# A nanobody against the periplasmic divalent cation tolerance protein

The nanobody covers a mixed surface on the periplasmic divalent cation tolerance protein of Enterobacterales: the sides and ends of helices, proline-containing loops, and strands bearing aromatic and charged side chains.

Target sequence: MIIILCTTPKDMSIVLNLTKTLLHHKLAACITLLQEARSFYYWGNALKEQDELQLLIKTRSSLKEAVLNTIQQLHPYKVPEFLVLPIIDGEPNYLSWMQSVLRKH

Starting nanobody: QVQLVESGGGLVQAGGSLRLSCAASGFTSGIAWMHWYRQAPGKEREWVAAIIVRNGITHYADSVKGRFTISRDNAKNTVYLQMNSLKPEDTAVYYCNVYEYVNERSLDSYWGQGTQVTVSA

Structure prediction before any mutation:
Amino acid sequence: MIIILCTTPKDMSIVLNLTKTLLHHKLAACITLLQEARSFYYWGNALKEQDELQLLIKTRSSLKEAVLNTIQQLHPYKVPEFLVLPIIDGEPNYLSWMQSVLRKH
Amino acid sequence: QVQLVESGGGLVQAGGSLRLSCAASGFTSGIAWMHWYRQAPGKEREWVAAIIVRNGITHYADSVKGRFTISRDNAKNTVYLQMNSLKPEDTAVYYCNVYEYVNERSLDSYWGQGTQVTVSA
């Protein structure tokens, strides 16, 4: 099991599109939205900051590429954030629930 | 200067059609993502439809799916909303919302002034 970090513009339409598509196709078991995020980074020599929404996409490692392909199609950024974190452990009934709602391969 | 000008609103009978236009100008870094939103009196602004410019993928709110179509004209930087089978509950001010690239991983948002759509019973 993995969590995928993906930031979006501060616009609920992308959250609705991504969550509906990923959940409908059983590519994610749960998607958690963190409402207030501010990203800081250099682009060239300029410090950039922007308000964003942070998605936590909870899924299976074997679905990683299908999730990436969906995000690349639906996300308005040319290079959207896609960072994969392993779930090293969890409550067994919750992990079993995740497996039961995810696409079989 | 970035400008978004909506047009095509008006009064129409239920079951009728309207086509909204949003002309976008003054953008320098390319348009990435275009939306229509609407706001009825006393209600919060709600999202209606979106189109991603680079691949043409569209998405719609459930309340308008199958009746409304978002499209764009690349040559004119214009986005359209074709509204068919209009209902009184579609009565609202319709807003164009456009995102421009700041860089490959970020966008800035701009709003038009809106155009009124009124659907009579």
């Amino acid at each position: 099991m993995i969590i995928i970090l993906c930031t979006t513009p501060k616009d609920m339409s992308i959250v609705l599109n991504l969550t509906k598509t990923l959940l409908h196709h059983k590519l994610a078991a749960c998607i958690t939205l963190l409402q207030e995020a501010r990203s800081f980074y250099y682009w060239g020599n300029a410090l950039k900051e922007q308000d964003e929404l942070q998605l936590l996409i909870k899924t299976r490692s074997s679905l990683k590429e299908a999730v990436l392909n969906t995000i690349q199609q639906l996300h308005p950024y040319k290079v959207p954030e896609f960072l994969v974190l392993p779930i090293i452990d969890g409550e067994p009934n919750y992990l079993s629930w995740m497996q039961s709602v995810l696409r079989k391969h | 200067q970035v400008q978004l000008v909506e047009s095509g609103g008006g009064l129409v009978q239920a079951g009728g059609s309207l086509r909204l236009s949003c002309a976008a100008s003054g953008f320098t870094s390319g348009i990435a993502w275009m939306h229509w939103y609407r706001q009825a009196p006393g209600k919060e602004r709600e999202w209606v439809a979106a189109i991603i410019v680079r691949n043409g993928i569209t998405h719609y709110a459930d309340s308008v799916k199958g009746r409304f179509t978002i499209s764009r004209d690349n040559a004119k930087n214009t986005v359209y909303l074709q509204m068919n089978s209009l209902k009184p509950e579609d009565t609202a001010v319709y807003y164009c919302n456009v995102y421009e690239y700041v860089n490959e991983r970020s966008l800035d948002s701009y709003w038009g002034q809106g155009t009124q759509v009124t659907v009579s019973a």

All structures and effects here are computed, by comparing predicted interfaces, and none is measured. Residues are numbered sequentially along each chain, without an antibody numbering scheme. Every substitution is in the nanobody, and each candidate is built on and compared with the current lead, initially the starting design.

## L107M

Leu107 in CDR3 rests against the target's Pro76 and Tyr77. Changing it to methionine is predicted to be harmful. Met107 reaches the same residues, so the contacts alone do not explain the loss; branched, less flexible leucine may fit these rings better.

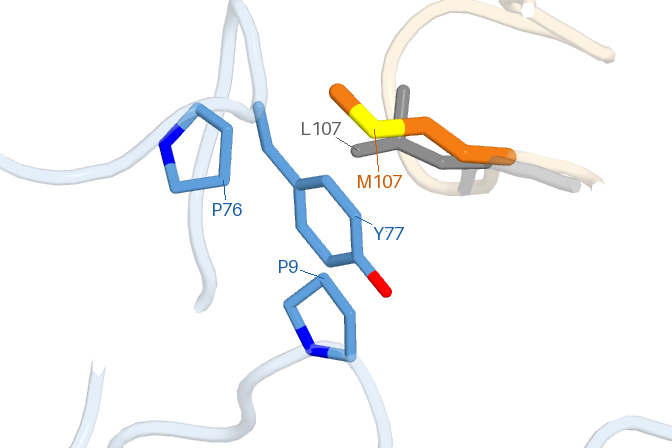
L107M beside target Pro9, Pro76 and Tyr77, with the old side chain in gray, the new one in orange and target residues in blue. Here and below, any dashes link polar atoms that lie close in one sampled model; the text goes by what most predictions agree on, which may be fewer bonds.

## R54M, Y99L and V102I

Arg54 in CDR2 hydrogen-bonds to the target backbone at Gln72 and His75. In CDR3, Tyr99 lies against and hydrogen-bonds to target Asp11, while Val102 has no lasting contact. The candidate ranks far lower and cannot be placed reliably on the target. Methionine and leucine cannot make those side-chain hydrogen bonds, a plausible cause, though no substitution is isolated.

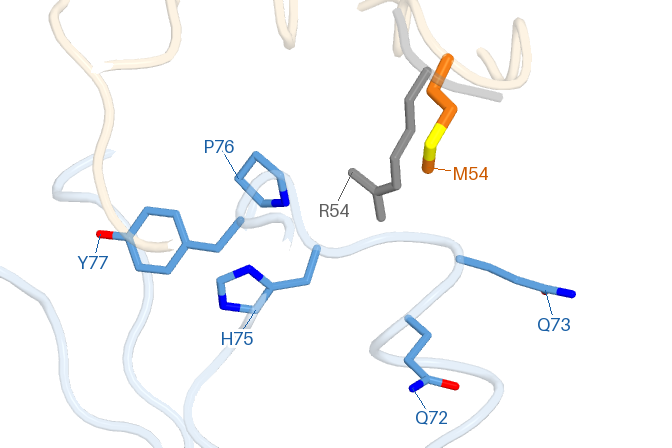
R54M near target Gln72, Gln73 and His75.

## R105E

Arg105 in CDR3 lies against target Tyr41 and forms a salt bridge with target Glu52. Reversing its charge brings a large predicted loss. No dependable pose emerges, probably because glutamate removes the bridge and faces another negative charge.

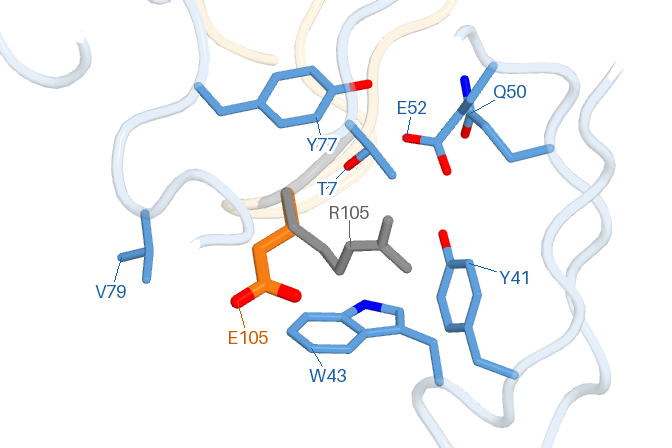
R105E among target Tyr41, Gln50 and Glu52.

## R54S, S106Y and L107M

Arg54 bonds to the target backbone, Ser106 in CDR3 hydrogen-bonds to target Tyr41 and Gln50, and Leu107 meets the target's Pro76 and Tyr77. Replacing them together is predicted to diminish binding sharply, leaving the pose uncertain. L107M is already unfavorable alone; serine's short reach and tyrosine's bulk may add to the cost.

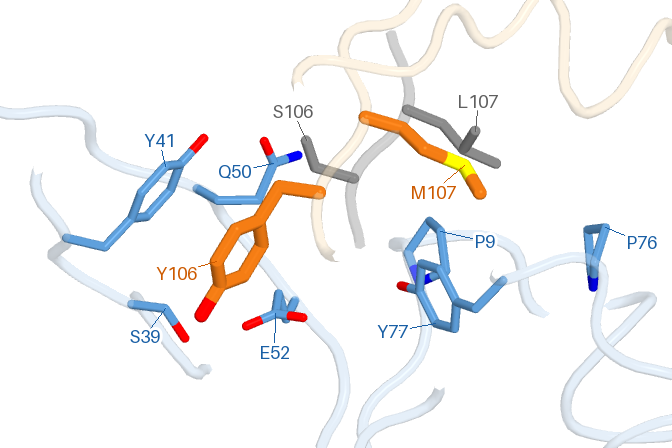
S106Y and L107M near target Tyr41, Gln50, Pro76 and Tyr77.

## W33Q

Trp33 in CDR1 spreads over the target's Pro9, Asp11, Ile14 and Pro76. With glutamine here, the candidate ranks higher and becomes the current lead.

Gln33 keeps the contact with Pro76 and hydrogen-bonds to the backbone of target Leu74. Nanobody Arg54 adds a bond to the backbone of target Gln73, and nanobody Tyr99 now touches target Ile14. The salt bridge from framework Asp62 to target Lys20 disappears, as does the bond from Ser106 to target Tyr41. A slimmer, polar side chain seems to let the nanobody settle differently against the helix end.

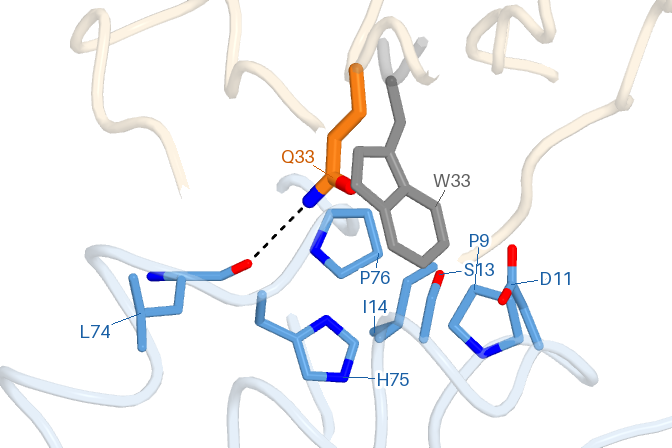
W33Q near target Ile14, Leu74 and Pro76.

## R54Y, I57M and R105V

Arg54 now bonds to the target backbone at Gln72, Gln73 and His75, and Ile57 in CDR2 touches target Gln73 and Leu74. Arg105 contacts target Tyr41 and Glu52, with a backbone hydrogen bond to target Gln50. This combination is predicted to be very harmful and yields no trustworthy pose. Losing both arginines, including the partner for Glu52, could be responsible.

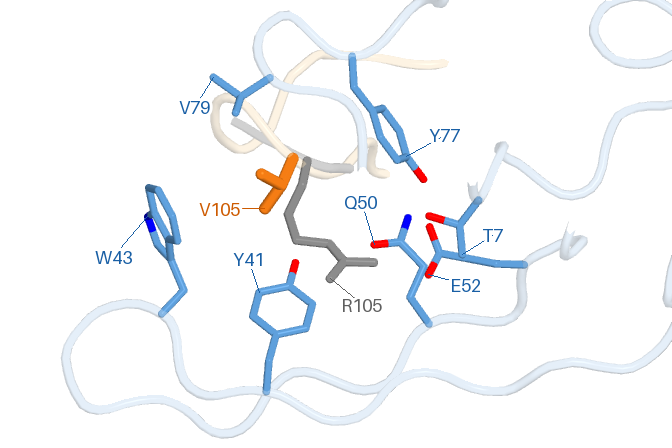
R105V among target Tyr41, Gln50 and Glu52.

## H59N, Y101R and S106E

His59 in CDR2 touches and hydrogen-bonds to target Asn17, Tyr101 in CDR3 leans on target Lys78, and Ser106 now only grazes the target. The result is a predicted loss.

Asn59 preserves the histidine's contacts, but Arg101 scarcely reaches Lys78. Salt bridges form from Glu106 to target Lys48 and from nanobody Glu104 to Lys78, while nanobody Asn103 loses its hydrogen bond to target Tyr41. The new charge pairs apparently fail to offset what is given up.

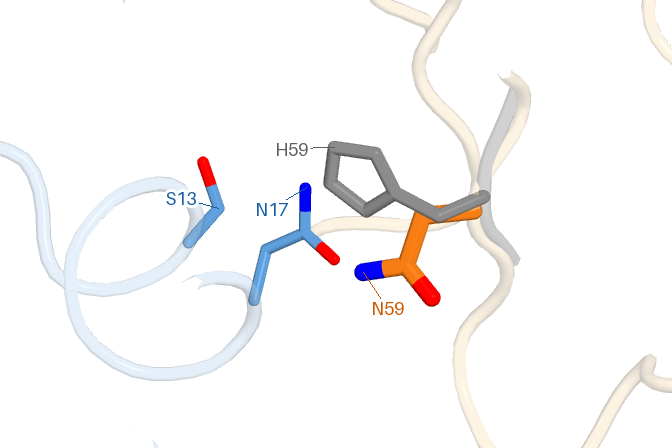
H59N beside target Ser13 and Asn17.

## Y99F, Y101H and L107Y

Tyr99 contacts target Asp11 and Ile14, Tyr101 meets target Lys78, and Leu107 sits against target Pro76 and Tyr77. Exchanging them for other aromatic residues ranks much lower, with no reliable placement. Phe99 lacks the hydroxyl that bonds to Asp11 and Tyr107 may crowd its site, but the effects cannot be separated.

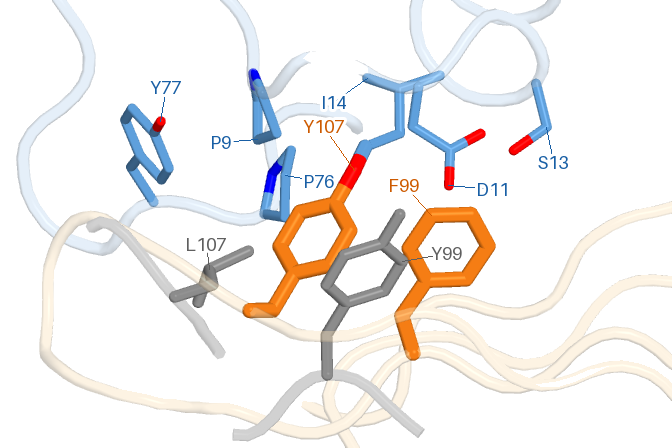
L107Y and Y99F near target Asp11, Ile14, Pro76 and Tyr77.

## Y99V

Here only Tyr99 changes, the residue that hydrogen-bonds to target Asp11 and lies against it and Ile14. Valine is predicted to diminish binding greatly. It makes no sustained target contact, presumably being too short, and the returning bridge between nanobody Asp62 and target Lys20 does not compensate.

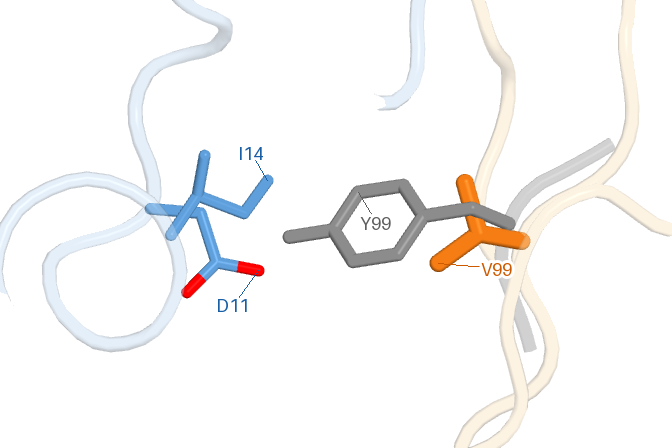
Y99V with target Asp11 and Ile14.

## Y101R, N103V and E104Y

Tyr101 touches target Lys78, and Asn103 hydrogen-bonds to target Tyr41 while touching Trp43. Glu104 nestles against target Trp43, Lys78 and Val79, pairing backbone to backbone with the latter two. Altering this stretch of CDR3 gives a large predicted loss and an unresolved pose. Valine cannot supply asparagine's side-chain bond, and a bulky Tyr104 might disturb the backbone pairing.

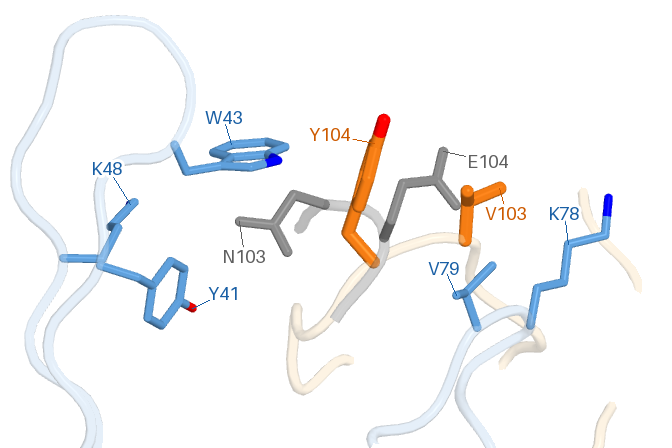
E104Y and N103V near target Tyr41, Trp43, Lys78 and Val79.

## A32T, R54K and E104D

Ala32 in CDR1 just brushes target Pro76, Arg54 bonds to the target backbone from Gln72 to His75, and Glu104 pairs with target Lys78 and Val79 beside Trp43. Together the substitutions are predicted to boost binding, and all carry forward in the current lead.

Thr32 sits against Pro76 and hydrogen-bonds to its backbone. Lys54 retains only the bond to Gln72 and rests on target Gln73, while Asp104 keeps the glutamate's contacts. The threonine's added grip is a tempting explanation, but no variant tests A32T alone.

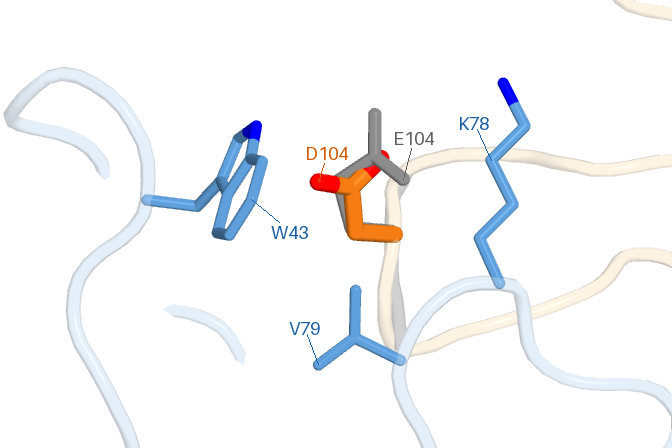
E104D against target Trp43, Lys78 and Val79.

## N97H

Asn97, at the base of CDR3, makes only glancing contact with target Asp11. Histidine is predicted to be harmless, ranking about level, and the current lead keeps asparagine. His97 has no persistent target contact, which suggests that this position contributes little.

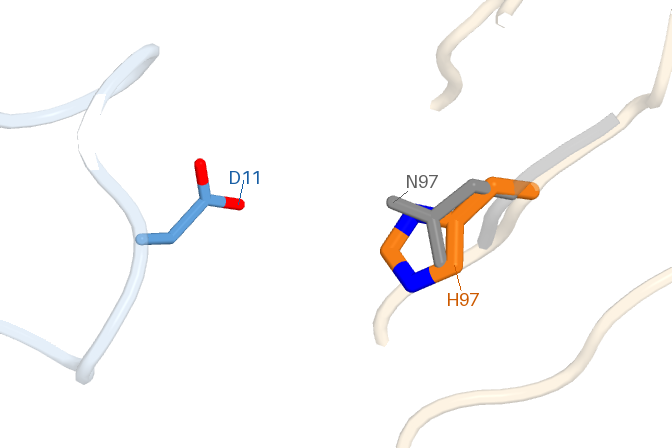
N97H near target Asp11.

## Y101D

Tyr101 lies along target Lys78. With aspartate in its place, the candidate ranks far lower. Asp101 still touches the lysine, and both it and nanobody Asp104 form salt bridges to it, but nanobody Thr32 loses its hold on target Pro76. The tyrosine ring may help position the neighboring CDR1, a role that an exposed charge pair would not fill.

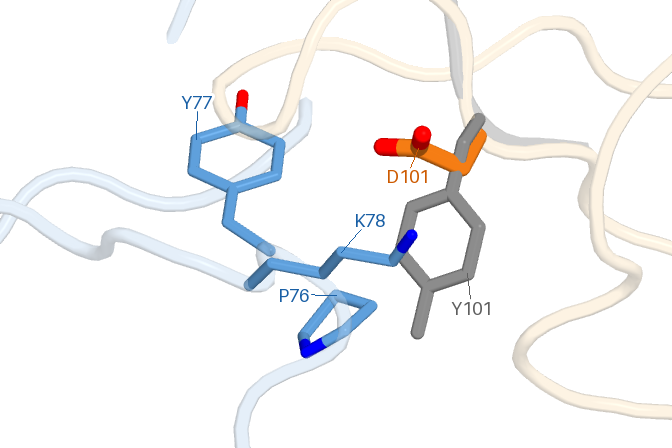
Y101D beside target Pro76, Tyr77 and Lys78.

## T32M

Thr32 touches target Pro76 and hydrogen-bonds to its backbone. Methionine is predicted to be strongly harmful, and the complex has no credible pose. It lacks the hydroxyl and is probably too long for a site that accommodates alanine and threonine.

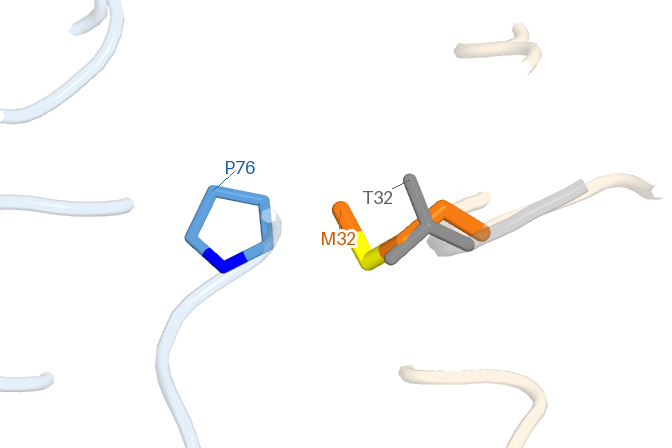
T32M next to target Pro76.

## H59Y

In the current lead, His59 touches target Asn17 without hydrogen-bonding to it. Tyrosine brings a predicted gain, and this candidate takes over as the current lead. Tyr59 lies against both Ser13 and Asn17 of the target, so its larger ring likely covers more of the helix face.

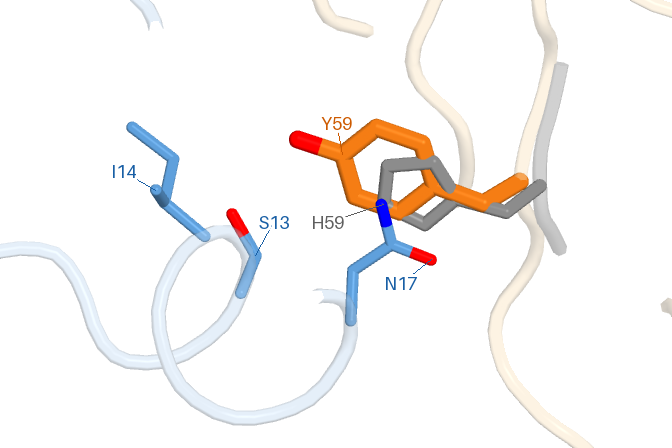
H59Y along target Ser13, Ile14 and Asn17.

## Y59S, Y101L and S106T

Tyr59 covers target Ser13 and Asn17, Tyr101 meets target Lys78, and Ser106 lightly brushes target Tyr41, Gln50 and Tyr77. This candidate ranks much lower, and its placement is unreliable. Removing both aromatic rings plausibly costs too much packing, although the individual shares are unknown.

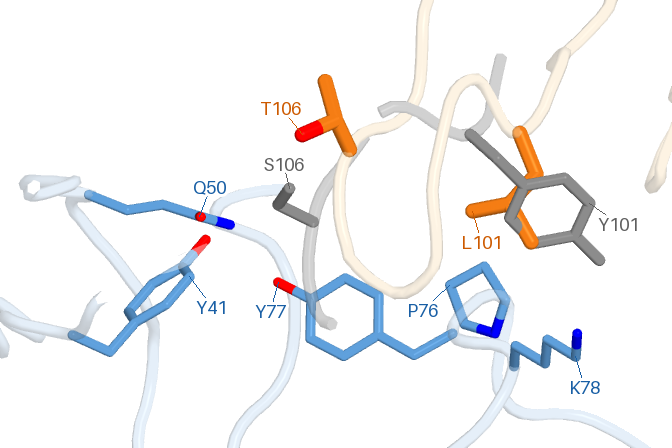
Y101L and S106T near target Tyr41, Gln50 and Lys78.

## Y101S, D104N and R105K

Tyr101 touches target Lys78, Asp104 pairs with the target backbone at Lys78 and Val79, and Arg105 bridges to target Glu52. The substitutions are predicted to diminish binding severely.

Asn104 keeps the aspartate's contacts. Lys105 still meets target Tyr41 and Gln50 but misses the salt bridge, and Ser101 hardly reaches Lys78. Nanobody Thr32 again lets go of target Pro76, as with Y101D, consistent with a supporting role for the ring.

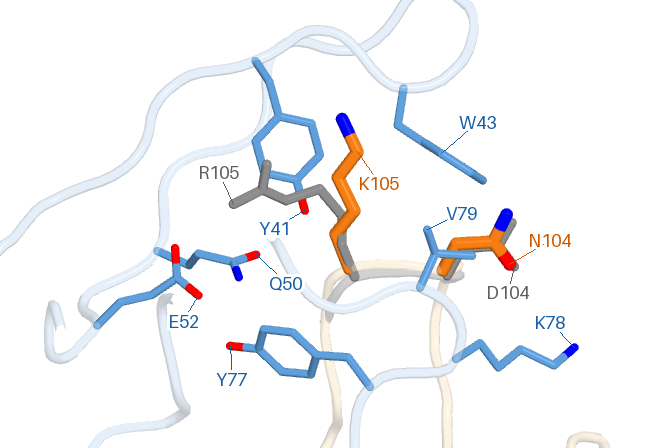
R105K and D104N among target Tyr41, Trp43, Glu52 and Lys78.

## N55G, Y101F and R105K

Asn55 in CDR2 hydrogen-bonds to the backbone of target Gln73, Tyr101 rests on target Lys78, and Arg105 pairs with target Glu52. The predicted loss is large, with no convincing pose. Glycine removes the bonding side chain and lysine may again miss Glu52, so this says little about whether phenylalanine alone could serve at 101.

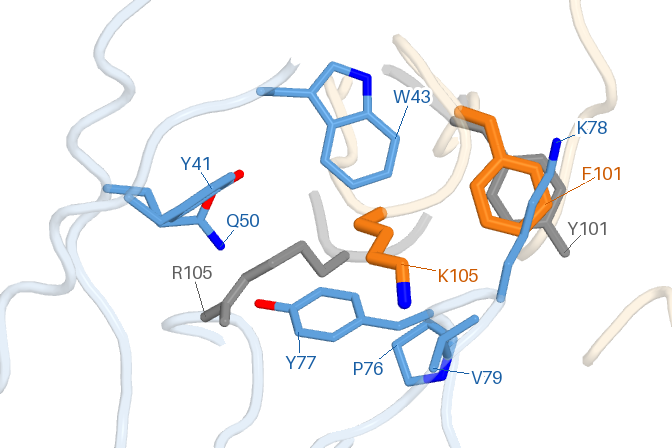
R105K and Y101F, laid onto the earlier design's pose, near target Tyr41, Gln50 and Lys78.

## Y99R

Tyr99 hydrogen-bonds to target Asp11 and lies against it and Ile14. Arginine here is predicted to be very harmful. Arg99 forms a salt bridge with Asp11, and the bridge from nanobody Asp62 to target Lys20 reappears, but the packing against Asp11 and Ile14 is gone. As with valine, losing the ring's fit seems to be the problem.

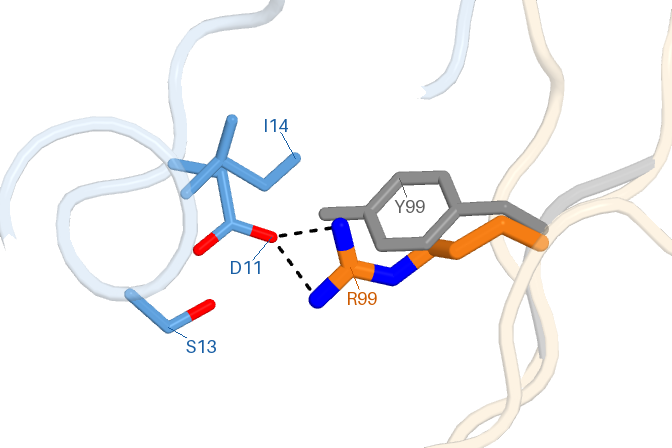
Y99R near target Asp11, Ser13 and Ile14.

## The final design

The best design overall is the H59Y candidate, which carries A32T, W33Q, R54K, H59Y and E104D. It ranks far higher than the starting nanobody, and its interface is predicted with confidence.

Final sequence: QVQLVESGGGLVQAGGSLRLSCAASGFTSGITQMHWYRQAPGKEREWVAAIIVKNGITYYADSVKGRFTISRDNAKNTVYLQMNSLKPEDTAVYYCNVYEYVNDRSLDSYWGQGTQVTVSA

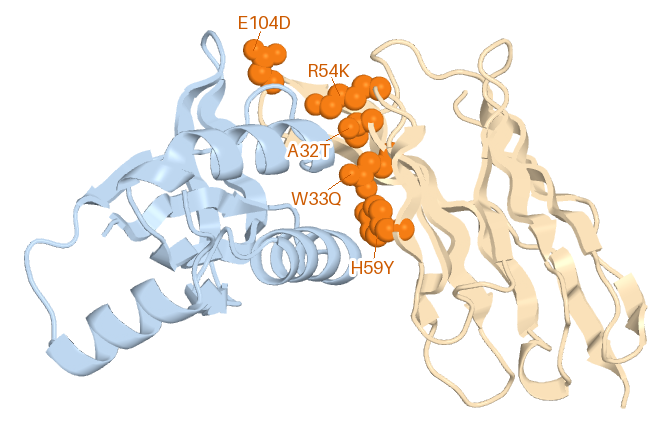
The final complex, with the target in pale blue, the nanobody in pale orange and the side chains that differ from the start as orange spheres.

## What the predictions favor on this target

Along the target's Gln72 to Pro76, the predictions favor polar side chains that bond to the backbone: nanobody Thr32, Gln33, Lys54 and Asn55. Nanobody Ile52 and Ile57 cover target Leu74, and leucine is preferred to methionine at 107, against target Pro76 and Tyr77.

From target Asp11 to Asn17, aromatic packing is favored. Nanobody Tyr99 combines it with a hydrogen bond to Asp11, which framework Tyr37 also bonds to, while Tyr59 and framework Trp47 lie against the helix.

In CDR3, the favored arrangement keeps Tyr101 on target Lys78, Asn103 at target Tyr41 and Trp43, and Arg105 bridging to target Glu52. Position 104 pairs through its backbone with target Lys78 and Val79, and does so as glutamate, aspartate or asparagine.

The predictions argue against a long side chain at 32, tryptophan at 33 and a negative charge at 105. They also argue against trading Tyr99 or Tyr101 for a charged residue, since every candidate that gains a salt bridge this way ranks lower.